Researcher: The binder covers a mostly helical surface on a putative pterin-4-alpha-carbinolamine dehydratase from Catellatospora, where small and hydrophobic residues lie among charged and polar ones.

The target sequence is: MGAVWKRGRRRDYISDALSQLTGWVHEGDCLKRTLPLDDTEHAMLTEHISVAADTFGVRPHIRRLDGRTQIQLCAGDNGALTSAEIGMAARVEAAYQSLNP

The starting 78-residue minibinder is: SAERRFERLAEQFAREAGPRFEEYERRLRRLAERAGLSADELFRIADELRRRADSPAEEEFVLRFYIFVARWQRAQSQ

A model of the two together, with the target as the first chain:
Amino acid sequence: MGAVWKRGRRRDYISDALSQLTGWVHEGDCLKRTLPLDDTEHAMLTEHISVAADTFGVRPHIRRLDGRTQIQLCAGDNGALTSAEIGMAARVEAAYQSLNP
Amino acid sequence: SAERRFERLAEQFAREAGPRFEEYERRLRRLAERAGLSADELFRIADELRRRADSPAEEEFVLRFYIFVARWQRAQSQ
């Protein structure tokens, strides 16, 4: 149940847009991405995420798991994903792709 | 500059098209290719569009634009 859209029309644009962003998983109120990064790549991506997070007004949760980096972007208090979370996910994906051309 | 022209066109589309992003995507892709825009430049434009968006339709356009840029960069690196 999303608070950012109205009944009947573009309700599914979040899901539709997310389906075009390969590798991101929508679970509950969160978007998750797990990336195979070495320590240098993890540090670079984490810095990029930190800088961008202020622009989007989101608070990513980042975990480092033995050669993998897990990024989680969850909806705010209203429980609905918005363009902020999806846009942040797109920025993260592009940053990852620039590390692995 | 070509980047400024692209930004103005994308801003216009955000206001007019809203949920019809697919109709404008081909034009945006063609213009970005001709102008040689990088993903960094496109994300700067996306950030500006997001800052100015003040309607649900504009927000949807901006979201789809971010997805477009991410996919654009992936295609460019192939």
């Amino acid at each position: 149940m999303g608070a950012v859209w109205k009944r009947g029309r573009r309700r599914d644009y979040i899901s539709d847009a997310l389906s075009q962003l390969t590798g991101w998983v929508h679970e509950g109120d969160c978007l998750k991405r797990t990336l195979p990064l070495d320590d240098t790549e993890h540090a670079m991506l984490t810095e990029h995420i930190s800088v961008a997070a202020d622009t989007f007004g989101v608070r990513p949760h980042i975990r480092r798991l033995d050669g993998r980096t897990q990024i989680q972007l969850c909806a705010g208090d209203n429980g609905a994903l918005t363009s902020a979370e999806i846009g942040m996910a797109a920025r993260v994906e592009a940053a990852y792709q620039s590390l692995n051309p | 500059s070509a980047e400024r022209r692209f930004e103005r066109l994308a801003e216009q589309f955000a206001r007019e098209a809203g949920p019809r992003f697919e109709e404008y995507e081909r034009r945006l892709r063609r213009l970005a290719e001709r102008a040689g825009l990088s993903a960094d430049e496109l994300f700067r434009i996306a950030d500006e569009l997001r800052r100015r968006a003040d309607s649900p339709a504009e927000e949807e356009f901006v979201l789809r634009f971010y997805i477009f840029v991410a996919r654009w960069q992936r295609a460019q690196s192939q």

How do they meet?

Modeller: Binder helix 3 lies against the target's Thr55, Phe56 and Arg91, while helix 4 runs from target Tyr13 past Ala90 to Gln97. All structures and binding effects here are computed estimates that experiments would have to confirm.

Researcher: What does E22K+R50F do?

Modeller: It is expected to reduce affinity. Binder Arg50, on helix 3, hydrogen-bonds to the backbone of target Thr55 and Phe56, which a phenylalanine side chain cannot do. Binder Glu22, on helix 2, has no persistent target contact. The variant has no reliable bound arrangement, and neither substitution can be blamed alone.

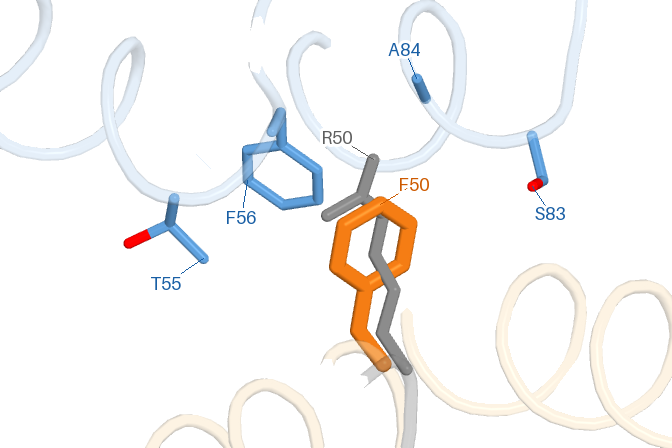
R50F is shown near target Thr55 and Phe56, with the old side chain gray, the new one orange and target residues blue. Only one of the repeated predictions is pictured each time, with dashes for its possible hydrogen bonds; the description keeps to bonds found in a majority of the models.

Researcher: And Y66L, on helix 4?

Modeller: Predicted affinity is about unchanged. Leucine rests against target Phe56 and Gly87 as tyrosine does, suggesting that the aromatic ring is dispensable. The starting sequence remains the working design.

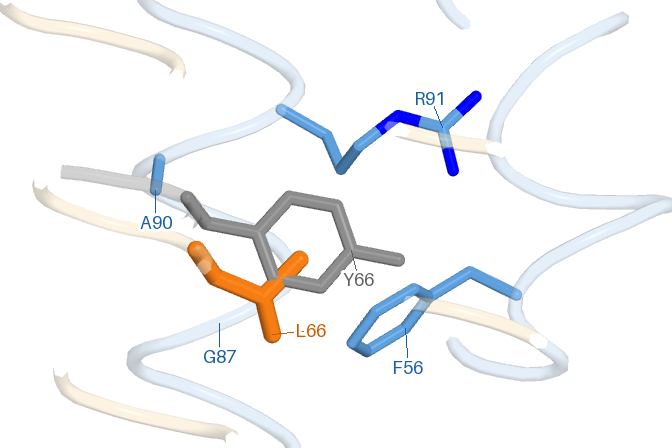
Y66L is shown beside target Phe56 and Gly87.

Researcher: What about E60I, on the same helix?

Modeller: That comes out behind in the prediction. Binder Glu60 lies against target Tyr13, and with isoleucine the binder cannot be placed confidently. A branched hydrophobic side chain may suit this spot less than a flexible polar one.

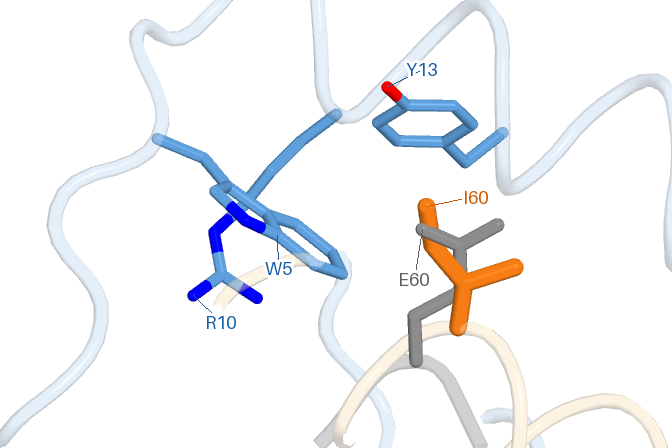
E60I appears with target Trp5, Arg10 and Tyr13.

Researcher: How does E48R+A70V fare?

Modeller: The pair is computed to be favorable and becomes the working design. On helix 4, binder Ala70 touches target Ala90, while the larger valine also reaches Leu21, plausibly filling hydrophobic space. Position 48, on helix 3, makes no lasting contact either way. That points toward valine, though its effect is not isolated.

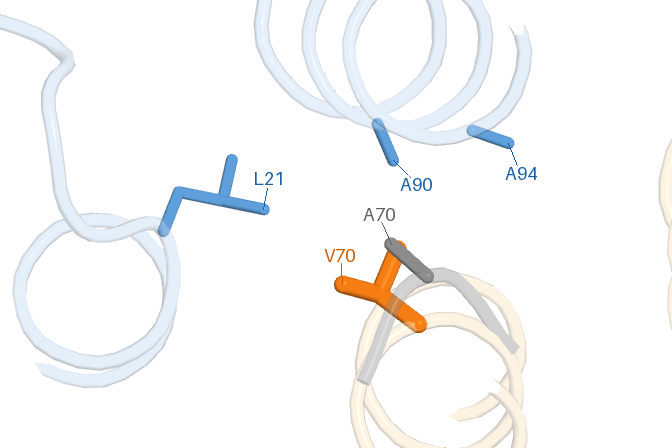
A70V is shown among target Leu21, Ala90 and Ala94.

Researcher: What happens with D47S?

Modeller: It is expected to reduce affinity. Binder Asp47, on helix 3, touches target Thr55 and forms a salt bridge with Arg91. Serine is shorter and uncharged, so losing that pairing may be why no dependable binding geometry emerges.

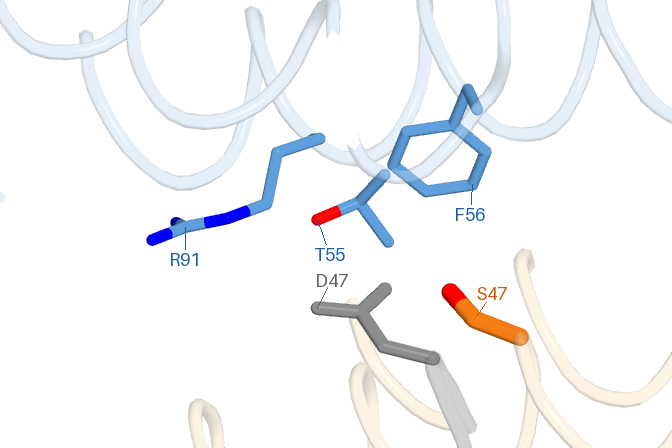
D47S is shown with target Thr55, Phe56 and Arg91.

Researcher: And D47S+E59T?

Modeller: This variant comes out far behind the working design in the prediction, again without a reliable placement. Binder Glu59, on helix 4, only grazes target Tyr13 and Ser83, yet replacing it seems to add to the cost of losing the aspartate.

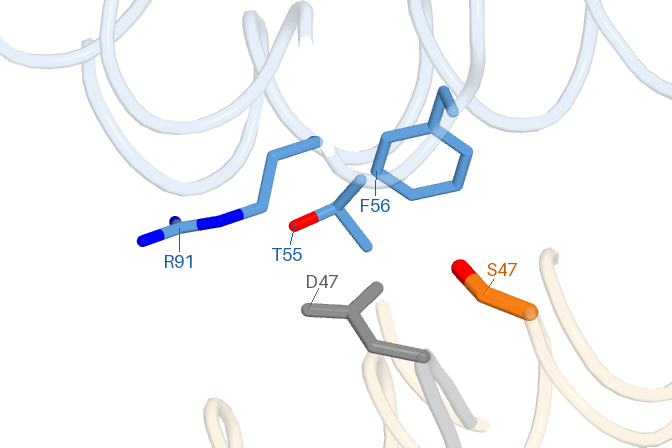
The D47S substitution of this pair appears near target Thr55 and Arg91.

Researcher: What does Q73D change?

Modeller: It comes out about level in the prediction and is not kept. Binder Gln73, on helix 4, sits against target Ala94, whereas the shorter aspartate just brushes Ala94 and Gln97. Shifts elsewhere may compensate, including a new hydrogen bond from binder Glu59 to the backbone of target Ser83.

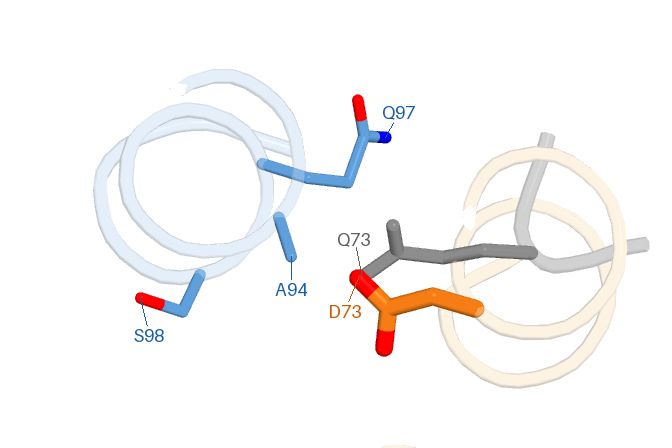
Q73D is shown beside target Ala94, Gln97 and Ser98.

Researcher: How about E59D+I67E?

Modeller: Together they are computed to be unfavorable. Binder Ile67, on helix 4, contacts target Gln20 and Leu21; glutamate meets Ala17 and Gln20 instead. Binder Asp59 makes no lasting contact, and binder Arg74 loses its salt bridge to target Glu93. A charge in partly hydrophobic surroundings could be costly, but either substitution may contribute.

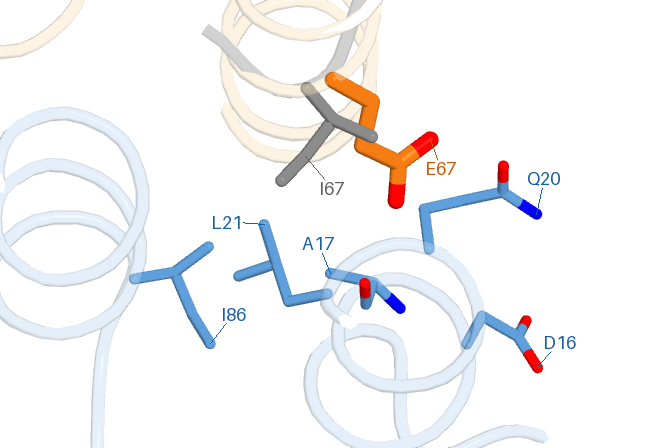
I67E is shown with target Ala17, Gln20 and Leu21.

Researcher: And E59R alone?

Modeller: It is expected to reduce affinity. Glutamate's faint contacts with target Tyr13 and Ser83 disappear, and arginine finds no steady partner. Such small changes do not readily explain the result.

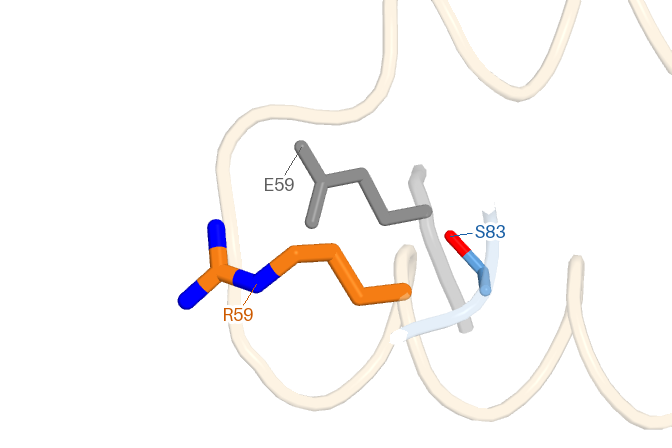
E59R appears near target Ser83.

Researcher: What about R74Q, late in helix 4?

Modeller: The substitution is computed to be roughly neutral, so the working design keeps arginine. Its salt bridge to target Glu93 gives way to glutamine packing against Gln97, while binder Gln73 gains a hydrogen bond to target Ser98. These changes may balance.

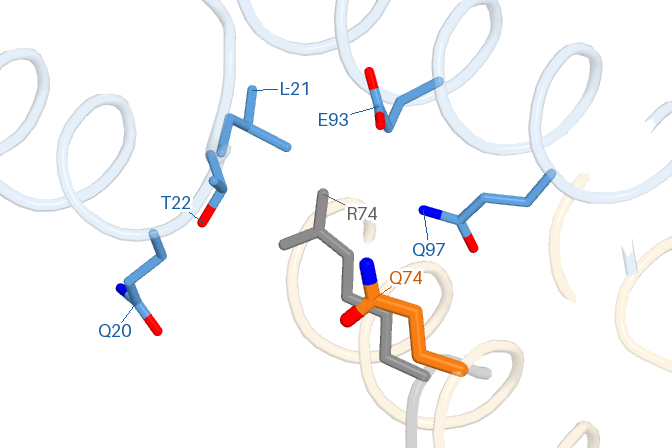
R74Q is shown with target Glu93 and Gln97.

Researcher: What does Y66Q do?

Modeller: It is expected to enhance affinity and is carried forward. Tyrosine contacts target Phe56, Gly87 and Arg91 in the working design. Glutamine keeps only Phe56, while binder Val70 gains contact with target Glu93. A slimmer polar side chain may let the helix settle better; size alone seems insufficient, since leucine makes little difference in the starting design.

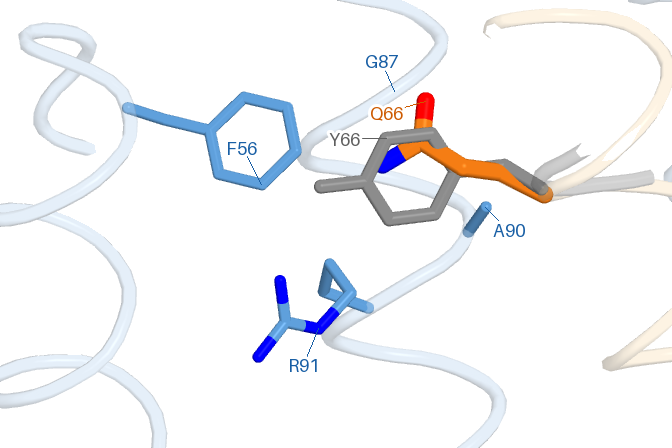
Y66Q is shown beside target Phe56, Gly87 and Arg91.

Researcher: And I67L+S77N?

Modeller: That pair comes out ahead in the prediction and joins the working design. Binder Leu67 retains isoleucine's contacts with target Gln20 and Leu21 and adds Ala17, perhaps because its different branching fits better. At the end of helix 4, Asn77 reaches target Pro101, where serine has no steady contact. Either or both could help.

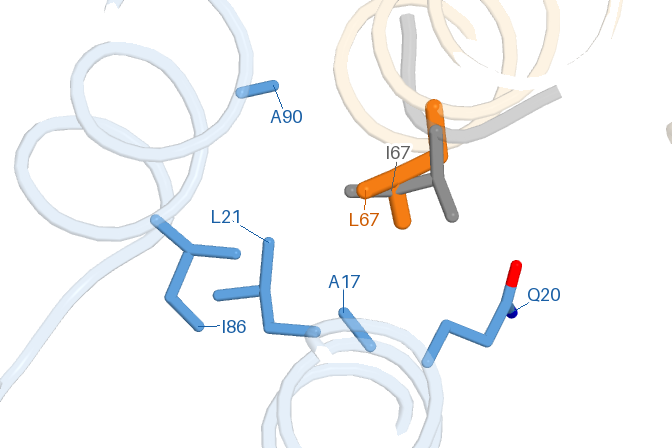
I67L appears among target Ala17, Gln20 and Leu21.

Researcher: How does E59D+L63F+Q73A fare?

Modeller: It is computed to be strongly unfavorable, with no trustworthy bound arrangement. Binder Leu63, on helix 4, nestles among target Tyr13, Ala17, Ser83 and Ile86, where phenylalanine may be too bulky. Alanine also cannot reproduce binder Gln73's hydrogen bond to the backbone of target Ala94, and binder Glu59, which skims target Tyr13, is shortened. Their separate costs are unknown.

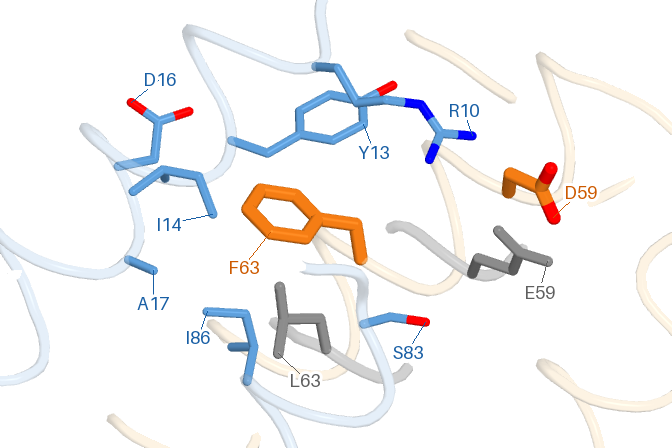
L63F and E59D are shown with target Tyr13, Ala17, Ser83 and Ile86.

Researcher: What about E60P?

Modeller: Proline comes out behind in the prediction. It still touches target Tyr13, and binder Glu59 gains a hydrogen bond to that residue. However, binder Arg50 loses its bond to the backbone of target Phe56, and binder Leu67 parts from target Leu21. Proline's constrained backbone may shift how helix 4 sits.

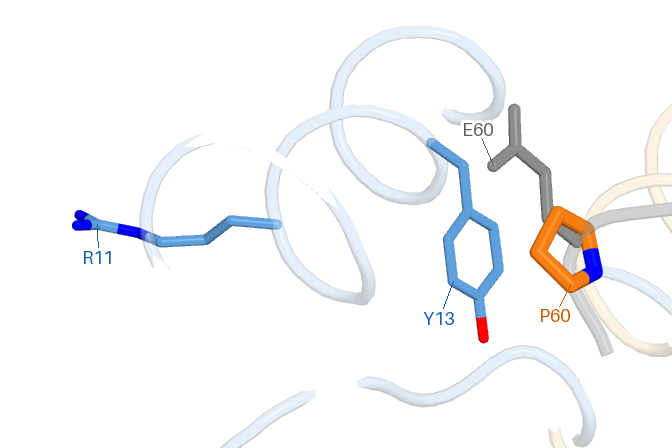
E60P is shown near target Arg11 and Tyr13.

Researcher: And R50K+R71N?

Modeller: The combination is expected to reduce affinity. Binder Lys50 stays against target Phe56 but lacks arginine's hydrogen bond to its backbone. On helix 4, Arg71 hydrogen-bonds to target Gln20, which the shorter asparagine hardly reaches. New packing elsewhere apparently fails to offset these losses, whose effects cannot be separated.

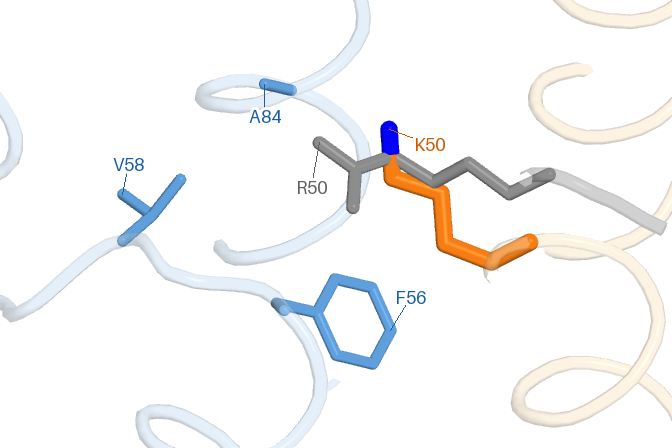
R50K appears with target Phe56, Val58 and Ala84.

Researcher: What happens with P19D+Q66E+W72F?

Modeller: This variant is computed to be favorable and becomes the working design. Binder Glu66 keeps the contact with target Phe56 and adds a salt bridge to Arg91. In a binder loop, Asp19 lightly touches target Arg9, where proline has no regular partner. Position 72, on helix 4, makes no steady contact before or after, and binder Arg50 loses its bond to the target backbone. No single substitution can take the credit.

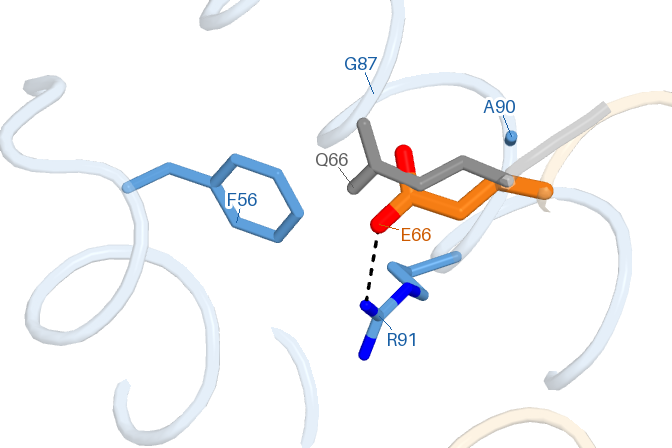
Q66E is shown beside target Phe56 and Arg91.

Researcher: What does E66Q do in that setting?

Modeller: Restoring glutamine is expected to enhance affinity, and it is kept. A hydrogen bond to target Arg91 replaces the salt bridge and the Phe56 contact. Binder Arg50 regains its bond to the backbone of target Phe56, while binder Arg74 and the Val70 backbone gain hydrogen bonds to target Gln97. The neutral amide seems to suit the wider interface better, so the preceding gain probably comes from P19D, W72F or both.

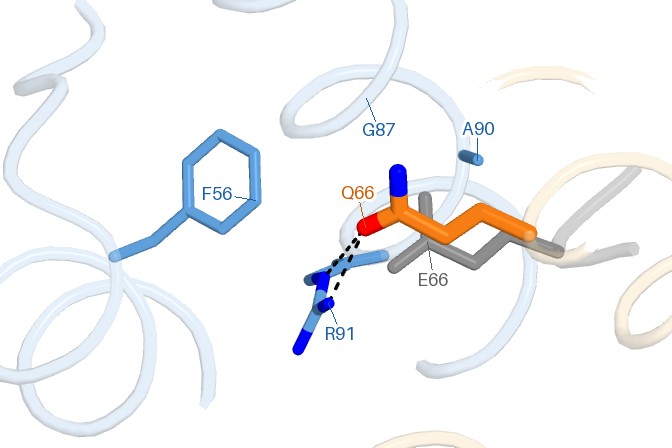
E66Q is shown beside target Phe56 and Arg91.

Researcher: Which design is best overall?

Modeller: The one carrying P19D+E48R+Y66Q+I67L+A70V+W72F+S77N. It comes out far ahead of the start in the prediction, with a confidently modelled interface in which binder Asp19 forms a salt bridge with target Arg9.

Its sequence is: SAERRFERLAEQFAREAGDRFEEYERRLRRLAERAGLSADELFRIADRLRRRADSPAEEEFVLRFQLFVVRFQRAQNQ

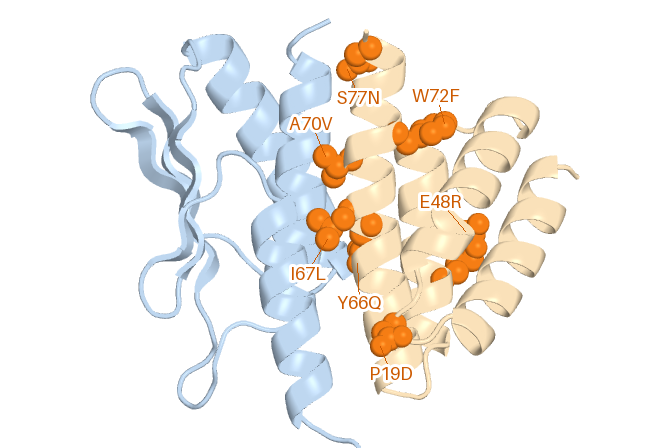
The whole final complex is shown with the target pale blue, the binder pale orange and side chains that differ from the start as orange spheres.

Researcher: What does this target want from a binder?

Modeller: The predictions favor moderately sized aliphatic side chains along helix 4: Leu63 against target Tyr13 and Ile86, Leu67 against target Ala17 and Leu21, and Val70 against target Ala90. Binder Phe43, never varied, adds packing on target Arg91 and Ala94.

Around that core, they favor Asp47 and a neutral Gln66 facing target Arg91, Arg50 reaching the backbone of target Phe56, Arg71 reaching target Gln20, and glutamates at binder positions 59 and 60. Binder positions 73 and 74 tolerate some polar alternatives.

They disfavor serine at 47, arginine at 59, and isoleucine or proline at 60. Extra bulk at 63, a negative charge at 67 and replacing the arginines at 50 and 71 also look risky, though that evidence comes only from combined substitutions.